Designing a minibinder against pre-mRNA-processing-splicing factor 8

Target sequence: MSKYWKHNPKYNSYCLYCDAFPKEWACEERRPIAVLNVERRHKKERYTYSCFVVLNPGSLIPLKVKSVEKAKAEIEKAIIEYLEYKLDECLNEAQILEEEIAEIKGE

Starting minibinder, 79 residues: GSRYRVASVIVGDRFYAFQYDKRTDIVDINVFIYDRKDGTVSNQISKYKMSLDEVLEAFSRDPEAKREIAERFLGLRLR

Modelled complex:
């Protein structure tokens, strides 16, 4: 099983899970990796959307979207962007190691 | 990659999400109500900032939670 969202109607929150993520991202024990909050102060006002992403440093982030589906897409995009950033860091570190190995071998 | 680490634990009816900045030694702690019936959480109900040592002391009476936090954030020191 890969990725799924689950709704908590009591709090009107949507929780994202992904069992493929490593233990370090807390996916294996039914722990969400992101939480979407949907709020309305008054019945005549529009809903506001905010998220907390467990993987990323920071707290709740306001979302400028008008639906749950668009909010989910924004959160998933943010997670992908963070993972791509981490991947780029890893690739840069790998290049440094390759250069160090070549230097030891006499290039 | 190496500056920030993340972890989470479930203790009682609370979900705790930790974001550790290794450069400053500050942990951001975000707390949610955890619904054990379906594994979902509320909106964030609290947040705190404290040092890693203060986090470990705060969870000193829950050895499984403390162990998971320590392993995730101090992994090299558990060897």
């Amino acid at each position: 099983m890969s990725k799924y969202w689950k709704h908590n109607p009591k709090y009107n929150s949507y929780c994202l899970y992904c069992d493929a993520f490593p233990k370090e991202w807390a996916c294996e024990e039914r722990r969400p990796i992101a939480v979407l909050n949907v709020e309305r102060r008054h019945k005549k006002e529009r809903y506001t959307y905010s998220c907390f992403v467990v993987l990323n440093p920071g707290s709740l982030i306001p979302l400028k979207v008008k639906s749950v589906e668009k909010a989910k897409a924004e959160i998933e995009k943010a997670i992908i962007e963070y993972l791509e950033y981490k991947l780029d860091e890893c690739l840069n570190e790998a290049q440094i190691l390759e250069e160090e190995i070549a230097e030891i071998k006499g290039e | 990659g190496s500056r920030y680490r993340v972890a989470s634990v479930i203790v009682g009816d609370r979900f705790y999400a930790f974001q550790y900045d290794k450069r400053t030694d500050i942990v951001d702690i975000n707390v949610f109500i955890y619904d054990r019936k379906d594994g979902t959480v509320s909106n964030q109900i609290s947040k705190y900032k404290m040092s890693l040592d203060e986090v470990l002391e705060a969870f000193s009476r829950d050895p499984e939670a403390k162990r998971e936090i320590a392993e995730r954030f101090l992994g090299l020191r558990l060897r």

The site spreads over strands, loops and helices of the target. The binder's fourth strand makes backbone hydrogen bonds to target S13 and Y17, while its second and third strands lie against target P32, V35 and F52. Its first strand and second helix meet target R31. Every structure and binding effect described here is a computed prediction, with no experiment behind it. Mutations always refer to the binder, and each trial is compared with the parent sequence, the best design up to that point.

Trial 1. G1→N + G39→F + T40→H + S42→F scores far below the parent sequence. No reliable pose emerges. In the parent, the fourth strand's G39 and T40 hydrogen-bond to target Y17, T40 also fits against target K6, N8 and C15, and S42 rests on target Y11. Three new rings may overcrowd this close-fitting stretch.

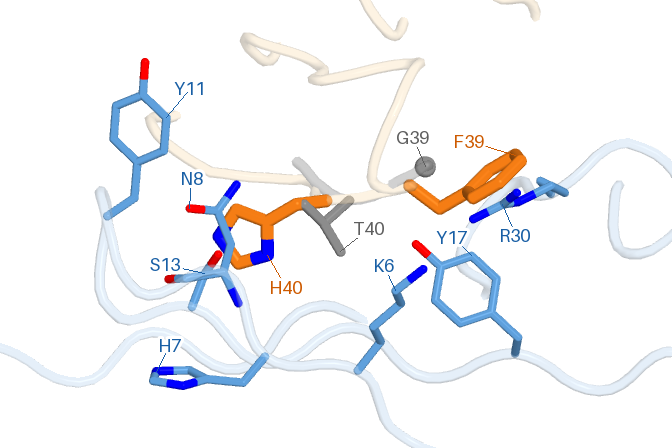
T40→H and G39→F overlaid on the parent pose near target K6, N8 and Y17, with old side chains gray, new ones orange and target residues blue. In every panel, a dashed line is a polar contact in that particular model; the discussion ignores those that don't recur across predictions.

Trial 2. With I10→V + Q19→K + Y34→Q, predicted affinity falls steeply, and the binding mode becomes uncertain. Binder Q19, on the second strand, had hydrogen-bonded to the backbone of target V53, N56 and G58. An amide both donates and accepts hydrogen bonds, whereas lysine only donates. Shortening binder I10 and Y34 may also loosen the hold on target R31 and R30.

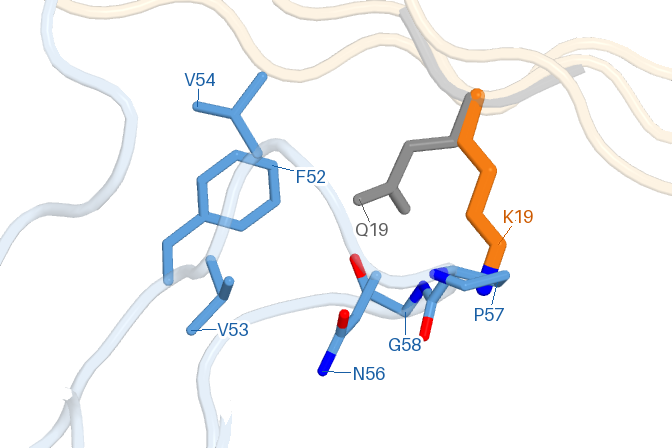
Q19→K on the parent pose, beside target F52, V53, N56 and G58.

Trial 3. A17→T + F32→W + D38→K + T40→Q scores far lower. The model cannot place it with confidence. Binder A17 and F32 both lay against target F52, where larger replacements may not fit. Binder D38 sat beside target K6, so lysine here would bring two positive charges together.

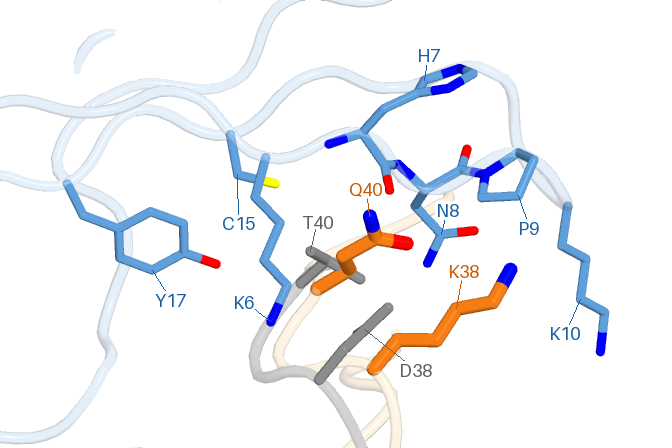
T40→Q and D38→K on the parent pose, near target K6, N8 and C15.

Trial 4. Predicted affinity drops sharply for Q19→R + N43→V + K47→Q + E68→K. Without a trustworthy pose, only the old contacts offer clues. Binder E68, on the second helix, formed a salt bridge with target R31 that lysine cannot keep, and arginine may be too long for Q19's backbone hydrogen bonds.

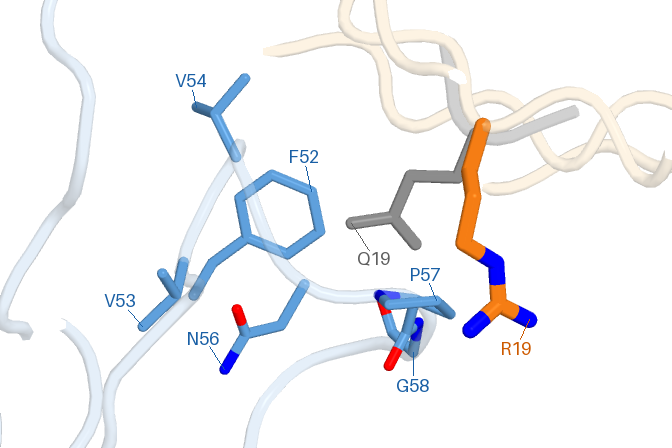
Q19→R overlaid on the parent pose among target F52, V53, N56 and P57.

Trial 5. F15→R + V41→L + K47→F + E68→D lands far below the parent sequence. Its placement is unresolved. Binder F15 covered target R31, P32 and V54, so arginine would put charge on a largely nonpolar patch, next to another arginine. Leucine also reshapes the side chain that met target P32 and V35. Binder K47 only grazed target S59.

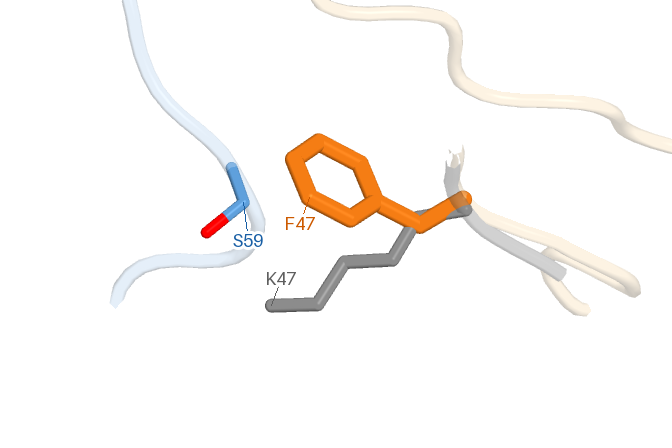
K47→F on the parent pose, with target S59.

Trial 6. For S2→A + F15→I + N30→V, predicted affinity falls a long way. No dependable complex results. Isoleucine keeps binder position 15 hydrophobic but lacks the flat ring, which may matter against target R31 and P32. Binder N30, which touched target F52, changes too, so the cause stays open.

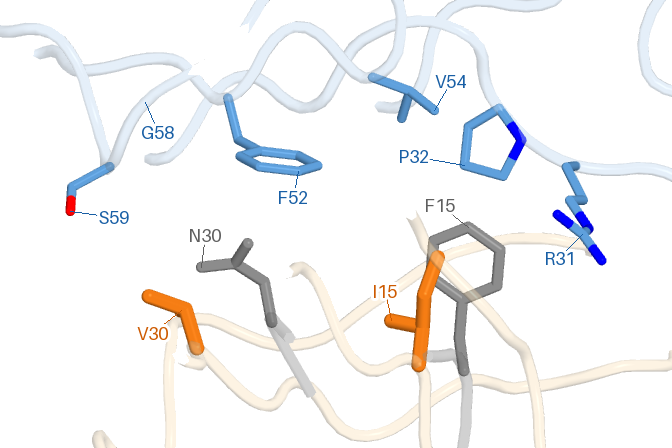
F15→I and N30→V, with target R31, P32, F52 and V54.

Trial 7. A7→T + I33→P + V41→I + S46→G scores above the parent sequence. Binder I41 keeps valine's backbone hydrogen bond to target S13 and its packing on target P32 and V35, and now reaches target C15. One extra carbon plausibly fills the space better, though its effect is not isolated. Binder P33 gives up a contact with target Y11, positions 7 and 46 have no lasting contacts, and binder N43 gains a backbone hydrogen bond to target N37. All four mutations are carried forward.

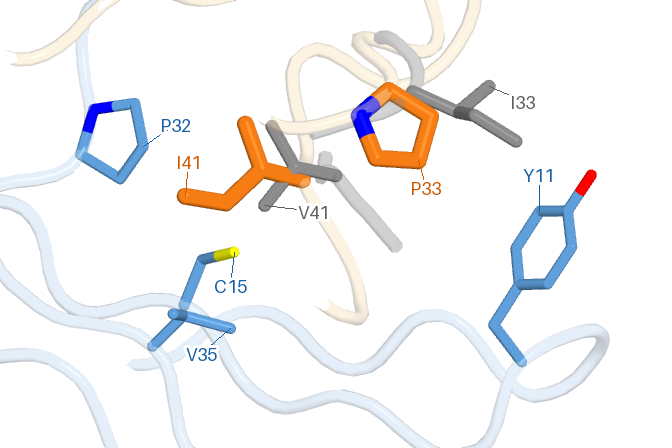
V41→I and I33→P, with target Y11, C15, P32 and V35.

Trial 8. Predicted affinity falls with F32→Y + E64→R + E68→I. Each makes new contacts: binder Y32 hydrogen-bonds to target S50 and G58, R64 forms a salt bridge with target E29, and I68 leans on target W25. Meanwhile binder S2, F15 and N30 lose contacts with target K86, V54 and F52, respectively. Those losses may outweigh the gains, since new hydrogen bonds must also repay the cost of displacing water.

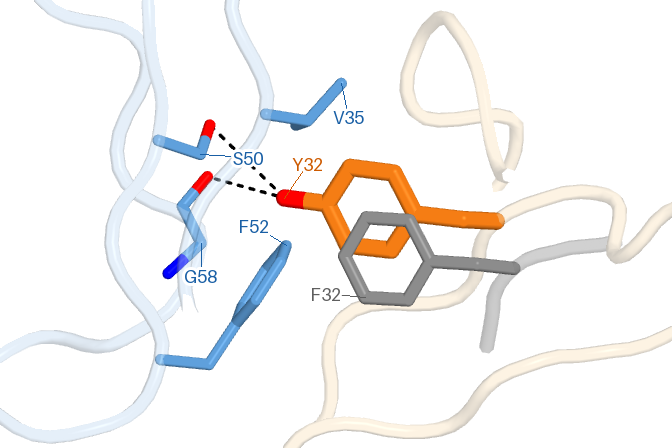
F32→Y beside target V35, S50, F52 and G58.

Trial 9. S8→R + V9→S + G39→R scores well below the parent sequence, a large drop. The prediction settles on no firm pose. Binder S8, on the first strand, made a backbone hydrogen bond to target R31, and G39 made one to target Y17. Such bonds need a close approach, which long, positive side chains could obstruct.

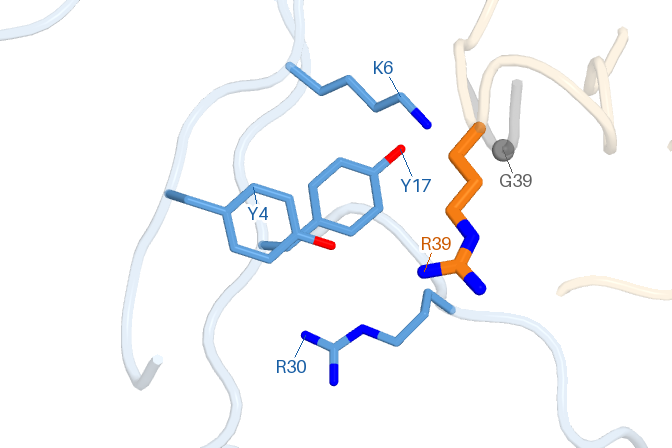
G39→R overlaid on the parent pose, near target Y4, K6, Y17 and R30.

Trial 10. A17→E + Y34→F + N43→H + E68→D brings a large fall in predicted affinity. The docking is uncertain. Glutamate would press a charge against target F52, where binder A17 offered a small nonpolar surface. Histidine may also disturb the loop in which binder N43 hydrogen-bonded to target N37 and E39.

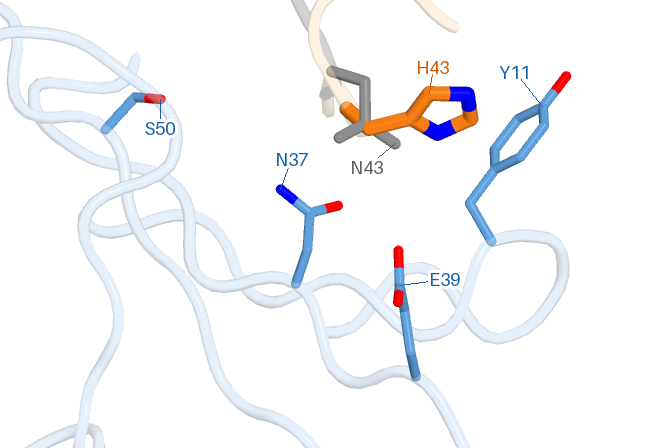
N43→H, with target Y11, N37, E39 and S50.

Trial 11. The variant S2→P + D35→E + Q44→T + E68→M scores far below its parent. Binder E35 gains a salt bridge to target K10 and a hydrogen bond to target Y11, while P2 loses serine's hydrogen bond to target K86. Positions 44 and 68 have little contact before or after. These changes do not explain so large a drop.

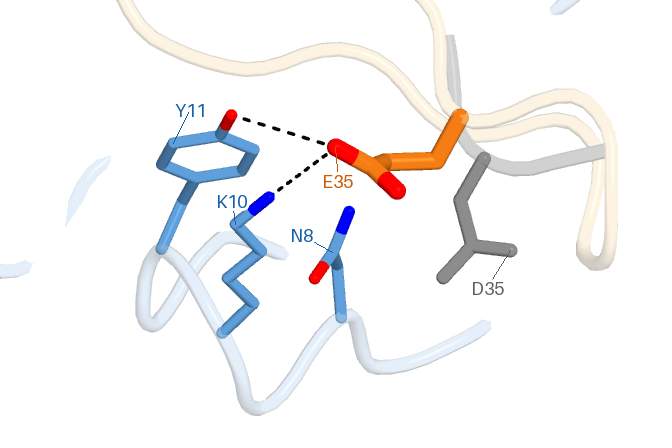
D35→E near target N8, K10 and Y11.

Trial 12. With T7→D + I41→V + E68→Q + R72→E, predicted affinity falls heavily. No convincing pose remains. Valine at binder position 41 gives back a carbon, but the starting design docked with it, so it is unlikely to be the whole explanation. Binder E72 would place a negative charge near target E24, which R72 had brushed.

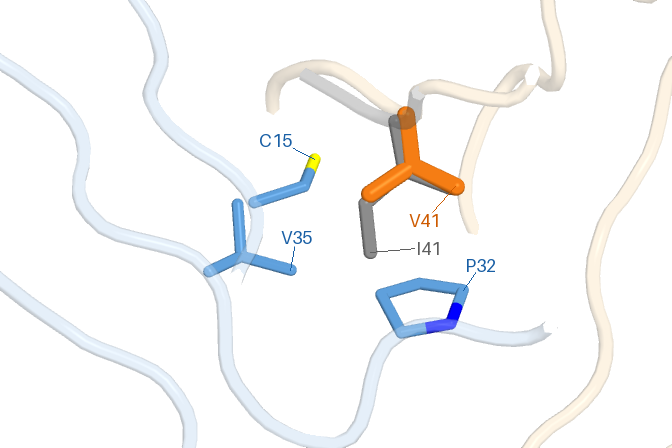
I41→V, with target C15, P32 and V35.

Trial 13. I10→F + T40→I + S42→H + E68→K scores far lower than the parent sequence. Its position on the target is doubtful. Isoleucine keeps the branching of binder T40 but lacks a hydroxyl, the likely partner for target N8. Rings at binder positions 10 and 42 may also crowd target R31 and Y11.

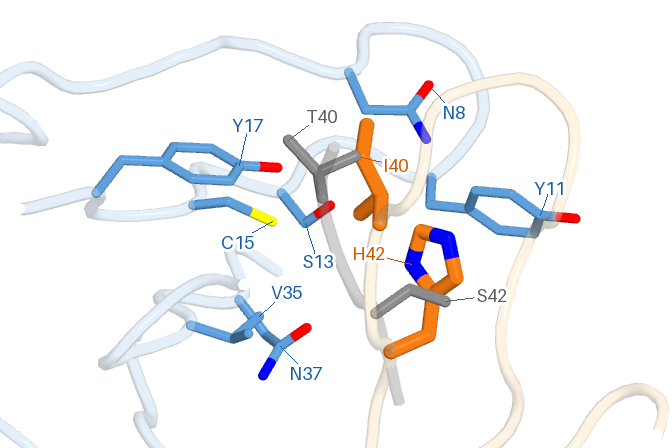
T40→I and S42→H on the parent pose, near target N8, Y11 and C15.

Trial 14. F15→L + N43→V + E68→P + R72→Q lowers predicted affinity. Binder L15 keeps target P32 but loses R31 and V54, again suggesting a role for the ring. Binder V43 still touches target N37, without asparagine's hydrogen bonds to it and to target E39. Binder P68 packs against target W25 and A26, although proline can strain a helix, and Q72 makes no regular contact.

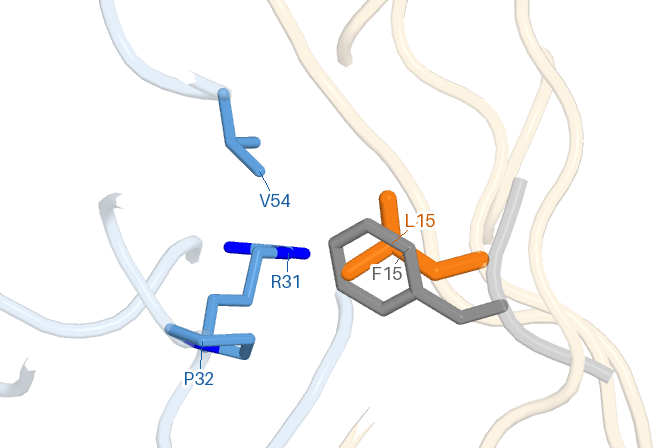
F15→L, with target R31, P32 and V54.

Trial 15. Predicted affinity rises with S8→T + D38→E + N43→K. Binder T8 keeps its backbone hydrogen bond to target R31, adds a side-chain one, and packs against target W25, as V6 now does too. Binder K43 turns a hydrogen bond with target E39 into a salt bridge, and E38 preserves aspartate's interactions with target K6. Binder F15 slips off target V54. Positions 8 and 43 seem the likeliest contributors, though neither is tested alone. All three mutations join the parent sequence.

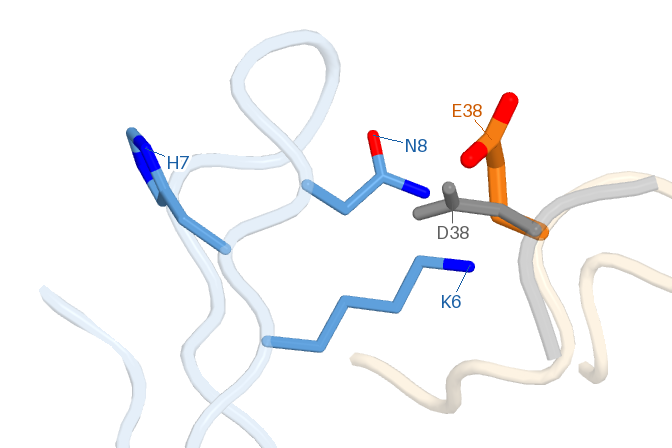
D38→E beside target K6, H7 and N8.

Trial 16. T8→W + V9→E + I41→W scores far below the parent sequence. The model finds no secure placement. Binder T8 fitted against target W25 and R31, and I41 against target P32 and V35. Both also make backbone hydrogen bonds, which tryptophan's bulk could pull apart.

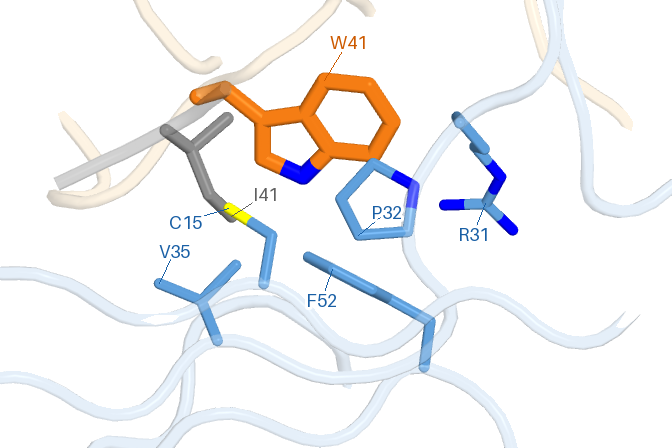
I41→W overlaid on the parent pose, among target C15, P32, V35 and F52.

Trial 17. For T8→W + T40→Y + Q44→I, predicted affinity drops steeply. The pose is again unreliable. Tryptophan removes the binder hydroxyl that met target R31, and tyrosine's hydroxyl probably sits too far out to replace T40's bond to target N8. Binder Q44 only skimmed target F52.

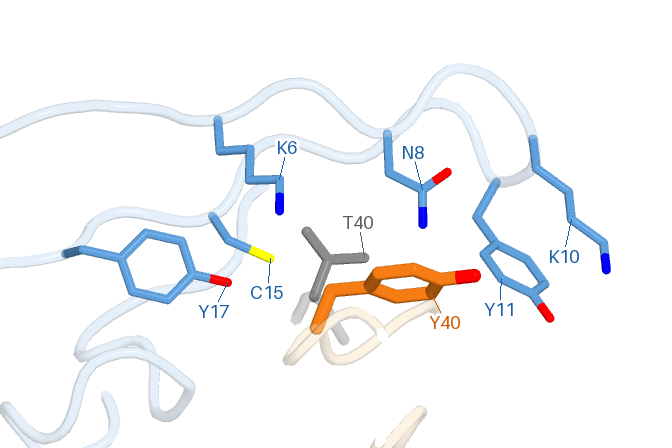
T40→Y on the parent pose, near target K6, N8, C15 and Y17.

The best design overall comes from trial 15 and carries A7→T + S8→T + I33→P + D38→E + V41→I + N43→K + S46→G. It scores far above the starting design, with a confidently predicted interface.

Final sequence: GSRYRVTTVIVGDRFYAFQYDKRTDIVDINVFPYDRKEGTISKQIGKYKMSLDEVLEAFSRDPEAKREIAERFLGLRLR

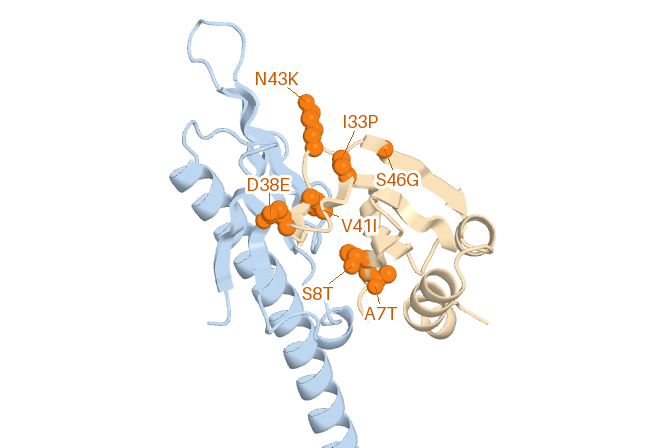
The final complex, with the target pale blue, the binder pale orange and side chains that differ from the start as orange spheres.

The predictions favor a binder that holds positions 38 to 43 close to the target, with backbone hydrogen bonds to target K6, Y17, S13 and N37. That stretch suits glycine at 39, threonine at 40, isoleucine at 41 and serine at 42. It is flanked by complementary charges: binder E38 for target K6, and binder K43 for target E39.

Around target R31, the predictions favor a small hydroxyl-bearing residue at binder position 8, isoleucine at 10, phenylalanine at 15 and glutamate at 68, whose salt bridge is present in the final model. Target F52 is covered by binder A17, N30 and F32, with Q19 against target P57.

The changes to avoid appear to be bulky side chains at binder positions 8 and 39 to 42, loss of the ring at 15, and like charges facing target K6, E24 or R31. Because mutations always came in groups, these preferences remain inferences.